# An antibody Fv against a cold-shock protein

Target, a cold-shock protein from a Phycisphaerae bacterium: MPLGTITRFFKKQGYGYITPDGNDGDYVVVLDEVVSDRLVEFGEGVRVQFEEGDDAMGLRASNVVVLEMPETGLLP

Starting antibody: VH: QVQLVQSGAEVKKPGASVKVSCKASGYMAGIFIYHWVRQAPGQGLEYMGWIVPFLDKINYAQKFQGRVTMTRDTSISTVYMEVRRLRSDDTAVYYCATEMTYAIVWGQGTLVTVSS VL: DIVMTQSPSSLSASVGDRVTITCRASQNIGNDLHWYQHEPGKAPKLLIYAANKLQGGVTSRFSGSGSGTDFTLTISTLQPEDFATYYCLQDYDEVNTFGGGTKVDIK

Computed backbone of the complex, before any changes:
């Protein structure tokens, strides 16, 4: 499962984009596909692990898990 | 990349309706948020509302509640904006725009002229 | 809707001048404010997002500052291509709102 960073998140609309490490292209993430605890901060700069998907509309992320950083938190 | 192509200019009478289309093409077309913005002659930019076709979410600026309807046809990656009960002060260039990770893409604009 | 009060509504300046444009929100909007440049016949162009972040591909002559209710766009050294109208846009509440715009005329 690839790693990536939330590069844009539209809080009002409940969706955003993940940019994968080392790859071109962005994945769409919807809030309902985030499996992490709701108390975990979610937004731009957050590191995630996710399942790759592909459909007629483009690249989709599923089972998105927020990664905990032991020494530095991702700042918004 | 993503391109937005809007329908052509329209001339309408007061009291009529106009429906402007905005077709997206390219990478991830049809998933993004779409914004509608207009500019009347000699006026500033005016925000009308947004639609997220994939999520079936829509929101209108208060001024346009009840007169504007936004719809979509995901099979052809197209969103629509309709203004009903047109008045002369609805004469404007209407823009759709979509937001991506690093960029905003705008349609070419659609001139709607409301005259008797 | 949140009201954005932009000033001045117009100004005239010479090439090389420092130009300052302000925008005031009717309530605290944090840093959810963006600045656009708009030339007649073209689509609007994003210059600054999140109050002070320069959009990729935009010249560093543009900078933004402020938070909460008071925001400033600065053009450090006005160039002939900066003749345009500038708008702030709030992105805080459910729908966005533009300021009234500032037309910059170059003498």
């Amino acid at each position: 499962m690839p790693l990536g960073t939330i590069t844009r998140f539209f809080k009002k609309q409940g969706y955003g984009y993940i940019t994968p490490d080392g790859n071109d292209g962005d994945y769409v993430v919807v809030l309902d596909e985030v499996v992490s605890d709701r108390l975990v901060e979610f937004g731009e700069g957050v590191r995630v692990q996710f399942e790759e998907g592909d459909d007629a509309m483009g690249l989709r992320a599923s089972n998105v898990v927020v990664l905990e950083m032991p020494e530095t938190g991702l700042l918004p | 990349q993503v391109q937005l192509v809007q329908s052509g200019a329209e001339v309408k009478k007061p009291g009529a309706s106009v429906k402007v289309s905005c077709k997206a093409s390219g990478y991830m077309a049809g998933i993004f948020i779409y914004h509608w913005v207009r500019q009347a002659p000699g006026q500033g930019l005016e925000y009308m509302g947004w639609i997220v076709p994939f999520l079936d979410k829509i929101n209108y600026a208060q001024k346009f509640q009840g007169r504007v309807t936004m719809t979509r046809d995901t099979s052809i990656s197209t969103v629509y904006m309709e203004v009903r009960r047109l008045r002369s002060d609805d004469t404007a260039v209407y823009y759709c725009a979509t937001e991506m990770t690093y960029a905003i893409v705008w349609g070419q604009g659609t001139l709607v002229t409301v005259s008797s | 809707d949140i009201v954005m009060t932009q000033s001045p509504s117009s100004l005239s300046a010479s090439v090389g001048d420092r130009v300052t444009i302000t925008c005031r929100a009717s309530q605290n909007i944090g840093n959810d404010l963006h600045w656009y440049q708009h030339e007649p016949g073209k689509a609007p162009k994003l210059l600054i997002y999140a109050a002070n972040k320069l959009q990729g591909g935009v010249t560093s002559r543009f900078s933004g500052s402020g938070s909460g209710t008071d925001f400033t766009l600065t053009i450090s050294t006005l160039q002939p291509e900066d003749f345009a109208t500038y708008y702030c846009l709030q992105d805080y509440d459910e729908v966005n709102t533009f300021g009234g715009g500032t037309k910059v005329d170059i003498k």

The site lies on the target's strands and adjoining loops. It offers aromatic and aliphatic surface at Phe10, Tyr15, Tyr17, Val28, Val30 and Met57, along with polar groups at Thr7, Arg8, Lys12, Gln13, Asp26, Glu44 and Arg60. At the outset, VH covers most of this face, while CDR-L3 of VL gathers around Lys12.

Antibody residues carry the label VH or VL, unlabelled residues belong to the target, and numbering runs sequentially along each chain. Every structure and every change in binding described here is a prediction, not a measurement. Each step modifies the best design so far and is compared with it.

## CDR-H2 and its neighbours

The first step is VH L55V with VL D93S. VH Leu55 rests against Tyr15 and Val30, and VL Asp93 makes a backbone hydrogen bond to Lys12. By the model, the variant is less likely to bind. No reliable complex emerges, so its contacts cannot be read. Valine is shorter than leucine and may fail to reach the same surface, but either substitution could be responsible.

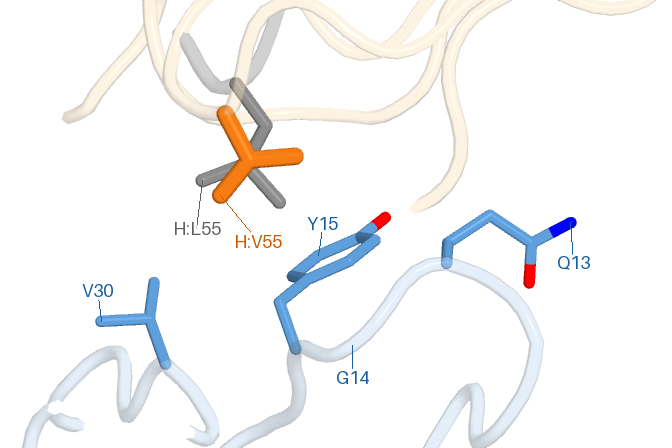
VH L55V beside target Gln13, Tyr15 and Val30, with the old side chain in gray, the new one in orange and target residues in blue. These views use one predicted model apiece and draw its polar contacts as dashes; the description keeps to bonds found in a majority of the models.

The next step pairs VH L55V with VL D93N, disturbing the same packing and the same partner of Lys12. Predicted binding becomes far less likely, again without a dependable structure. Asparagine keeps the shape of aspartate while removing its charge, so preserving shape at VL 93 does not rescue this pair.

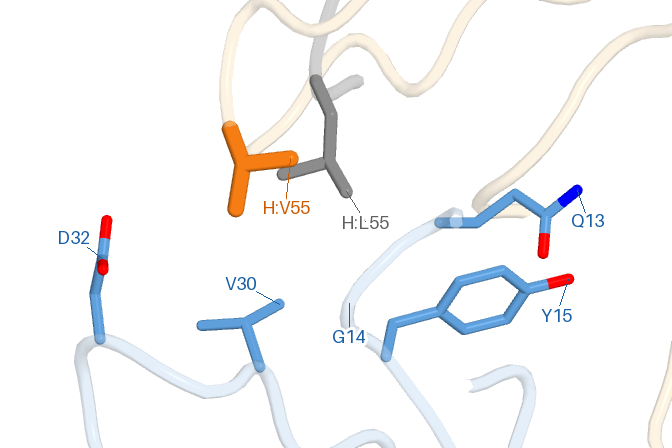
VH L55V near target Gln13, Tyr15, Val30 and Asp32.

VH L55S then comes with VL E94Y, replacing the leucine on Tyr15 and Val30 and a glutamate that only grazes Lys12. This design is less likely to bind, according to the model, and its placement is uncertain. Small, polar serine is plausibly a poor cover for a hydrophobic patch, though the tyrosine may also contribute.

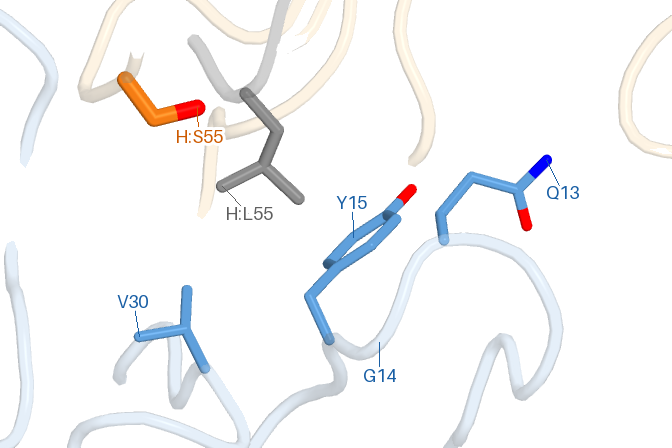
VH L55S with target Gln13, Tyr15 and Val30.

VH I33V/V52P alters two residues that both pack against Gln13 and Tyr15; VH Ile33 also hydrogen-bonds to Tyr15 through its backbone. The model finds binding less likely and settles on no clear arrangement. Trimming one side chain while proline constrains the backbone nearby may spoil their shared fit. The starting design remains the best so far.

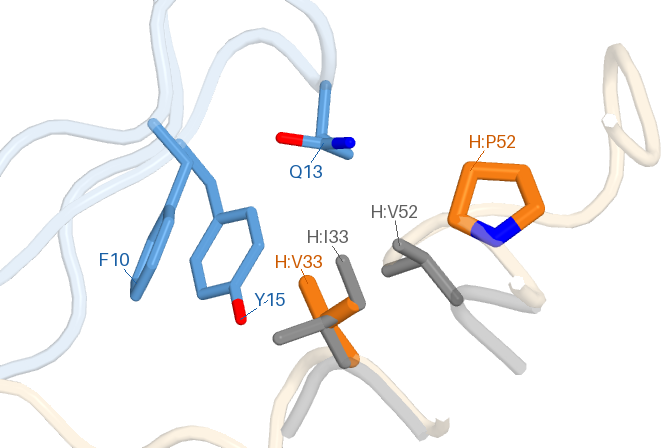
VH I33V/V52P, laid onto the earlier design's pose, beside target Phe10, Gln13 and Tyr15.

## CDR-H3 at Arg8 and Asp26

In VH T101W/Y102H, the outgoing threonine packs on Tyr17 and hydrogen-bonds to Asp26, while the outgoing tyrosine merely brushes Thr7, Thr19 and Asp26. The pair is more likely to bind, by the model, and is carried forward.

VH Trp101 spreads across Thr7, Arg8, Tyr17 and Asp26, with a hydrogen bond to Thr7 and a backbone hydrogen bond to Arg8. VH His102 lies against Arg8 and Glu44 and hydrogen-bonds to the latter. Nearby, VH Tyr27 and VH Met28 engage Asp26, while VH Met100 gives up its backbone bond to Arg8 and VH Ile33 its packing on Tyr15. Rings that offer both flat surface and a polar nitrogen seem suited to this mixed patch, although the two contributions cannot be separated.

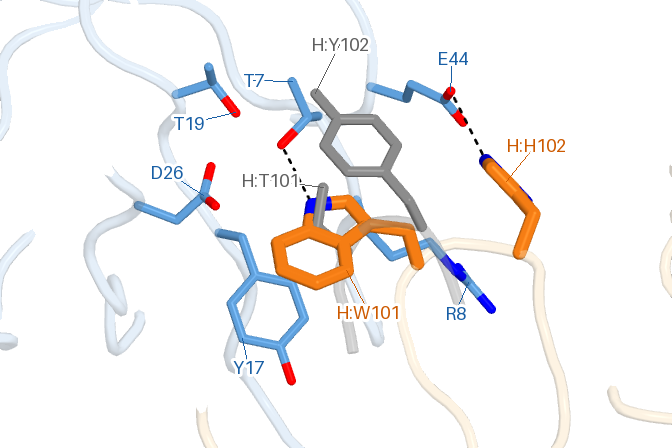
VH T101W/Y102H among target Thr7, Arg8, Tyr17, Asp26 and Glu44.

## The loops around Gln13, Tyr17 and Lys12

VH W50H/K57P replaces a tryptophan that packs on Gln13 and a lysine that hydrogen-bonds to its backbone. The modelled variant is far less likely to bind. VH His50 scarcely reaches Gln13, and VH Pro57 makes no lasting contact. VH Leu55 also leaves Tyr15, and the salt bridge from VL Asp91 to Lys12 disappears. A smaller ring and a residue with no hydrogen-bond donor probably loosen the hold on this target loop.

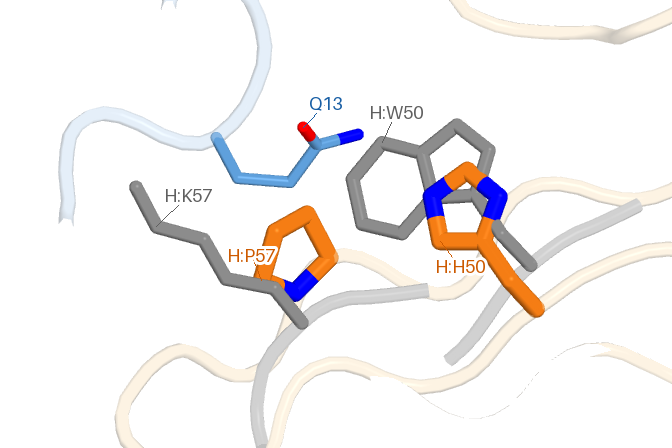
VH W50H/K57P beside target Gln13.

The following step is VH Y27T/F32L. VH Tyr27 hydrogen-bonds to both the side chain and backbone of Asp26, and VH Phe32 packs on Tyr17. Binding is predicted to be less likely. The threonine only skims Leu59, and the leucine only skims Tyr15 and Tyr17. VH Ile31 gains contacts with Tyr17 and Val28, but VH Trp101 loses its backbone bond to Arg8 and VL Asp91 its salt bridge. Threonine may be too short to place its hydroxyl where tyrosine does, though it is not tested alone.

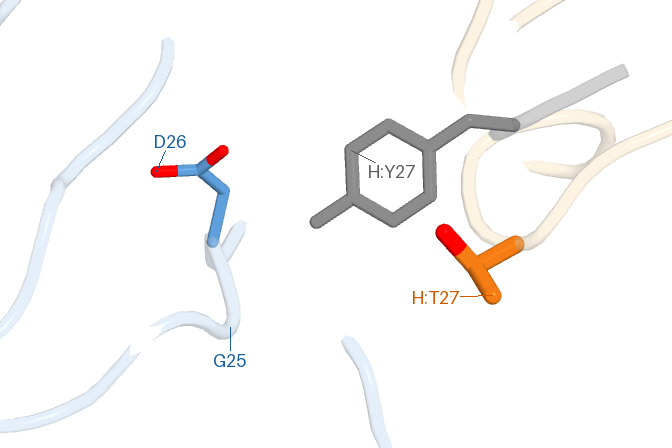
VH Y27T near target Gly25 and Asp26.

VL D93N/E94R changes the aspartate with the backbone bond to Lys12 and the glutamate at that lysine's fringe. The model rates it less likely to bind. VL Asn93 keeps the backbone bond, VL Arg94 finds no regular partner, and VL Asp91 trades its salt bridge for a backbone hydrogen bond. VH Ile31 picks up Met57. Removing two negative charges and adding a positive one plausibly makes this loop less hospitable to a lysine.

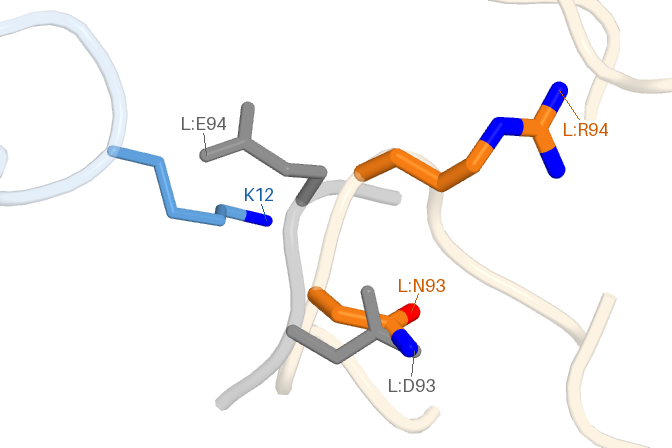
VL D93N/E94R beside target Lys12.

## The Tyr15 patch and the edge of CDR-L3

VH F54W/L55P acts on two residues that share Tyr15, with the phenylalanine also covering Val28 and the leucine Val30. By the model, this design is far less likely to bind, and no trustworthy complex is obtained. A bulkier ring next to a rigid proline may distort the tip of CDR-H2.

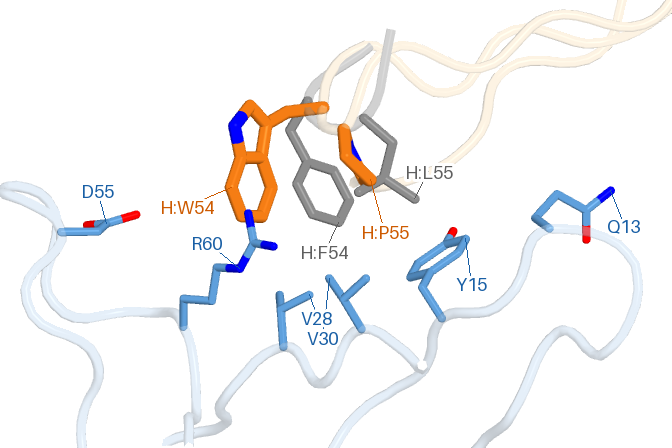
VH F54W/L55P, laid onto the earlier design's pose, near target Tyr15, Val28, Val30 and Arg60.

VL E94K reverses the charge of a residue that hardly meets Lys12. The predicted likelihood of binding is about the same, and the substitution is not kept. The new lysine is just as peripheral, and VH Ile31 gains packing on Met57. A positive charge here is thus tolerated by itself, suggesting that the cost of VL D93N/E94R involves position 93 or the combined change in charge.

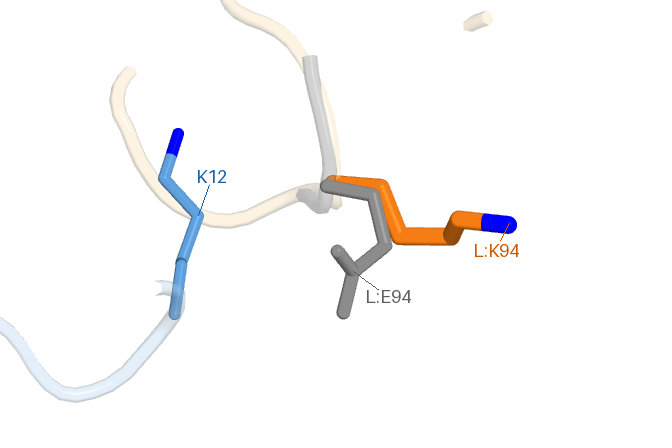
VL E94K beside target Lys12.

VH F32V/L55Y replaces the phenylalanine on Tyr17 and the leucine on Tyr15 and Val30. Binding becomes far less likely in the model, which cannot place the antibody with confidence. Smaller, polar, cyclic and larger replacements for VH Leu55 have now all accompanied setbacks. This suggests a close fit for leucine, although each came with a second substitution.

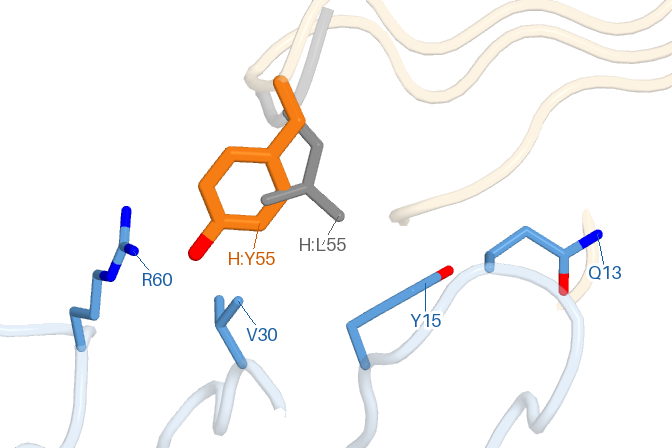
VH L55Y, laid onto the earlier design's pose, near target Gln13, Tyr15, Val30 and Arg60.

VL Y92S/E94I changes two residues that make only glancing contact with Lys12. The variant is about as likely to bind, by the model, and is set aside. Both new side chains stay at the margin, and VH Ile31 again picks up Met57. These positions appear to contribute little to recognition.

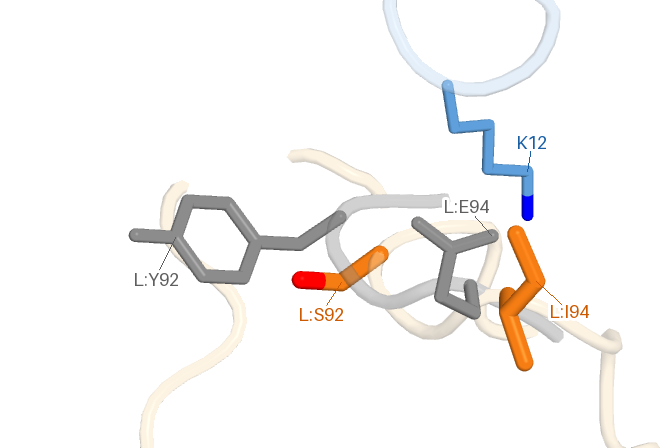
VL Y92S/E94I beside target Lys12.

## CDR-H3 and CDR-H1 across the strands

VH W101P/H102R replaces the tryptophan spanning Thr7, Arg8, Tyr17 and Asp26 and the histidine against Arg8 and Glu44. The model makes this pair less likely to bind. VH Pro101 retains only Tyr17 and Asp26, and VH Arg102 forms a salt bridge with Asp26. VH Ile33 and VH Met100 recover their earlier contacts, while VH Tyr27 loses a hydrogen bond to Asp26 and VH Phe54 leaves Val28. The new salt bridge apparently cannot repay the broader coverage of the two rings.

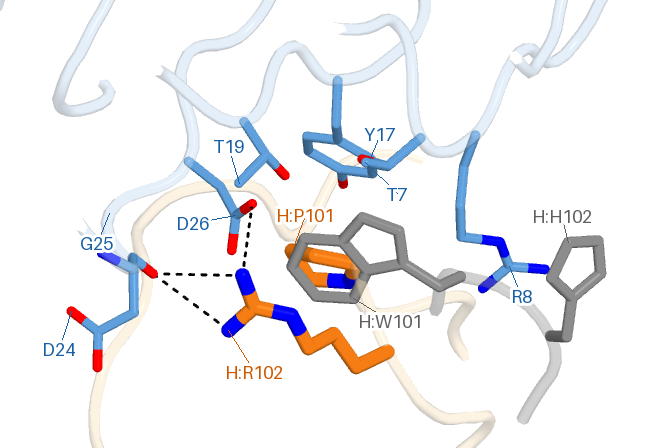
VH W101P/H102R among target Thr7, Arg8, Tyr17 and Asp26.

VH I31Y replaces an isoleucine that, in the best design so far, only lightly touches Tyr15, Tyr17, Val28 and Leu59. The variant is predicted to be more likely to bind and becomes the new reference.

VH Tyr31 packs along Val28, Met57, Gly58 and Arg60, hydrogen-bonds to Asp55 and makes a backbone bond to Tyr15. VH Ile33 regains Tyr15 and VH His102 bonds to the backbone of Thr7, although VH Tyr27 and VH Met28 release Asp26. This single substitution earns the credit, probably because it supplies both surface and polar bonds at a loosely engaged position.

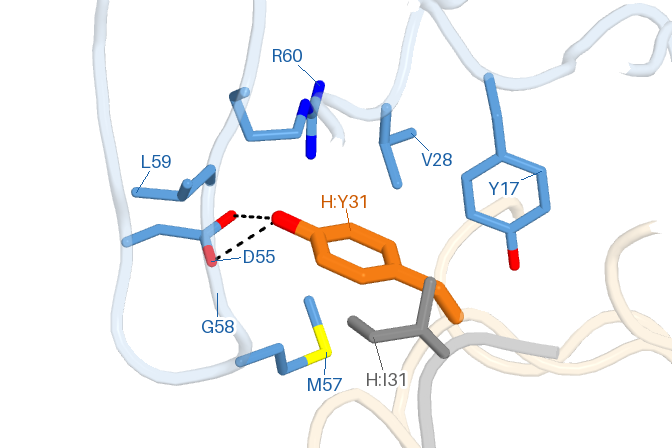
VH I31Y among target Val28, Asp55, Met57, Gly58 and Arg60.

VH Y31N/F32A exchanges that tyrosine, with its contacts from Val28 to Arg60, and a phenylalanine that now just brushes Tyr15 and Tyr17. By the model, binding is more likely still, and both substitutions are retained.

VH Asn31 packs on Val28, hydrogen-bonds to Arg60 and the backbone of Met57, and bonds to Tyr17 through its own backbone. VH Ala32 remains marginal. VH Tyr27 recovers both bonds to Asp26, and VH Trp101 packs on Thr7. Lost are the contact of VH Phe54 with Val30, the bond from VH His102 to Thr7 and the salt bridge of VL Asp91. Smaller side chains may let the loop settle into better hydrogen bonds, but neither substitution is isolated.

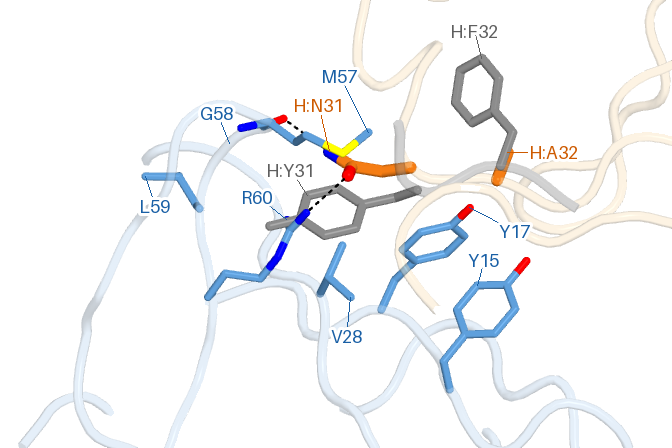
VH Y31N/F32A near target Tyr15, Tyr17, Val28, Met57 and Arg60.

VH I33L swaps an isoleucine that packs on Phe10 and Gln13 and makes a backbone bond to Tyr15. The modelled likelihood of binding is essentially unchanged. Leucine reproduces all these contacts, suggesting that either branching pattern fits, and isoleucine stays.

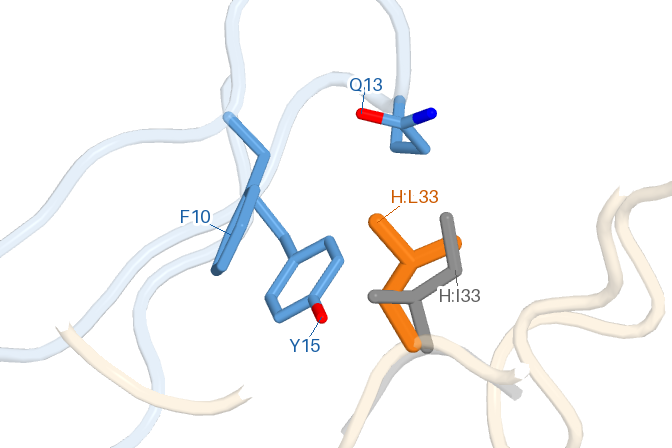
VH I33L beside target Phe10, Gln13 and Tyr15.

## The interface as a whole

The best design overall carries VH I31N/F32A/T101W/Y102H, with VL unchanged. By the model, it is far more likely to bind than the starting antibody, and its interface is predicted with confidence.

Its sequence: VH: QVQLVQSGAEVKKPGASVKVSCKASGYMAGNAIYHWVRQAPGQGLEYMGWIVPFLDKINYAQKFQGRVTMTRDTSISTVYMEVRRLRSDDTAVYYCATEMWHAIVWGQGTLVTVSS VL: DIVMTQSPSSLSASVGDRVTITCRASQNIGNDLHWYQHEPGKAPKLLIYAANKLQGGVTSRFSGSGSGTDFTLTISTLQPEDFATYYCLQDYDEVNTFGGGTKVDIK

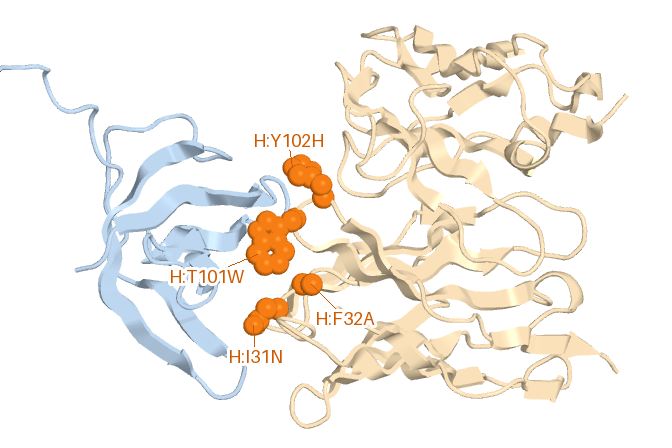
The whole final complex, with the target in pale blue, the antibody in pale orange and side chains that differ from the start as orange spheres.

The predictions favor a binder that combines packing with well-placed hydrogen bonds. Around Thr7, Arg8, Tyr17 and Glu44, they favor tryptophan at VH 101 together with histidine at VH 102, beside the salt bridge from VH Glu99 to Arg8. At VH 31 they favor a side chain that can hydrogen-bond near Met57 and Arg60, best of all asparagine paired with alanine at VH 32. VH Tyr27 provides a long reach to Asp26.

Around Phe10, Gln13 and Tyr15, the predictions favor isoleucine or leucine at VH 33 and the original CDR-H2 residues: VH Trp50, Val52, Phe54, Leu55 and Lys57. VL Asp91 and VL Asp93 hold Lys12 through backbone bonds, while VL 92 and VL 94 tolerate varied chemistry. The changes to avoid, all judged from paired substitutions, are replacing VH Leu55, putting proline at contact positions in CDR-H2 or CDR-H3, and removing both negative charges at VL 93 and VL 94.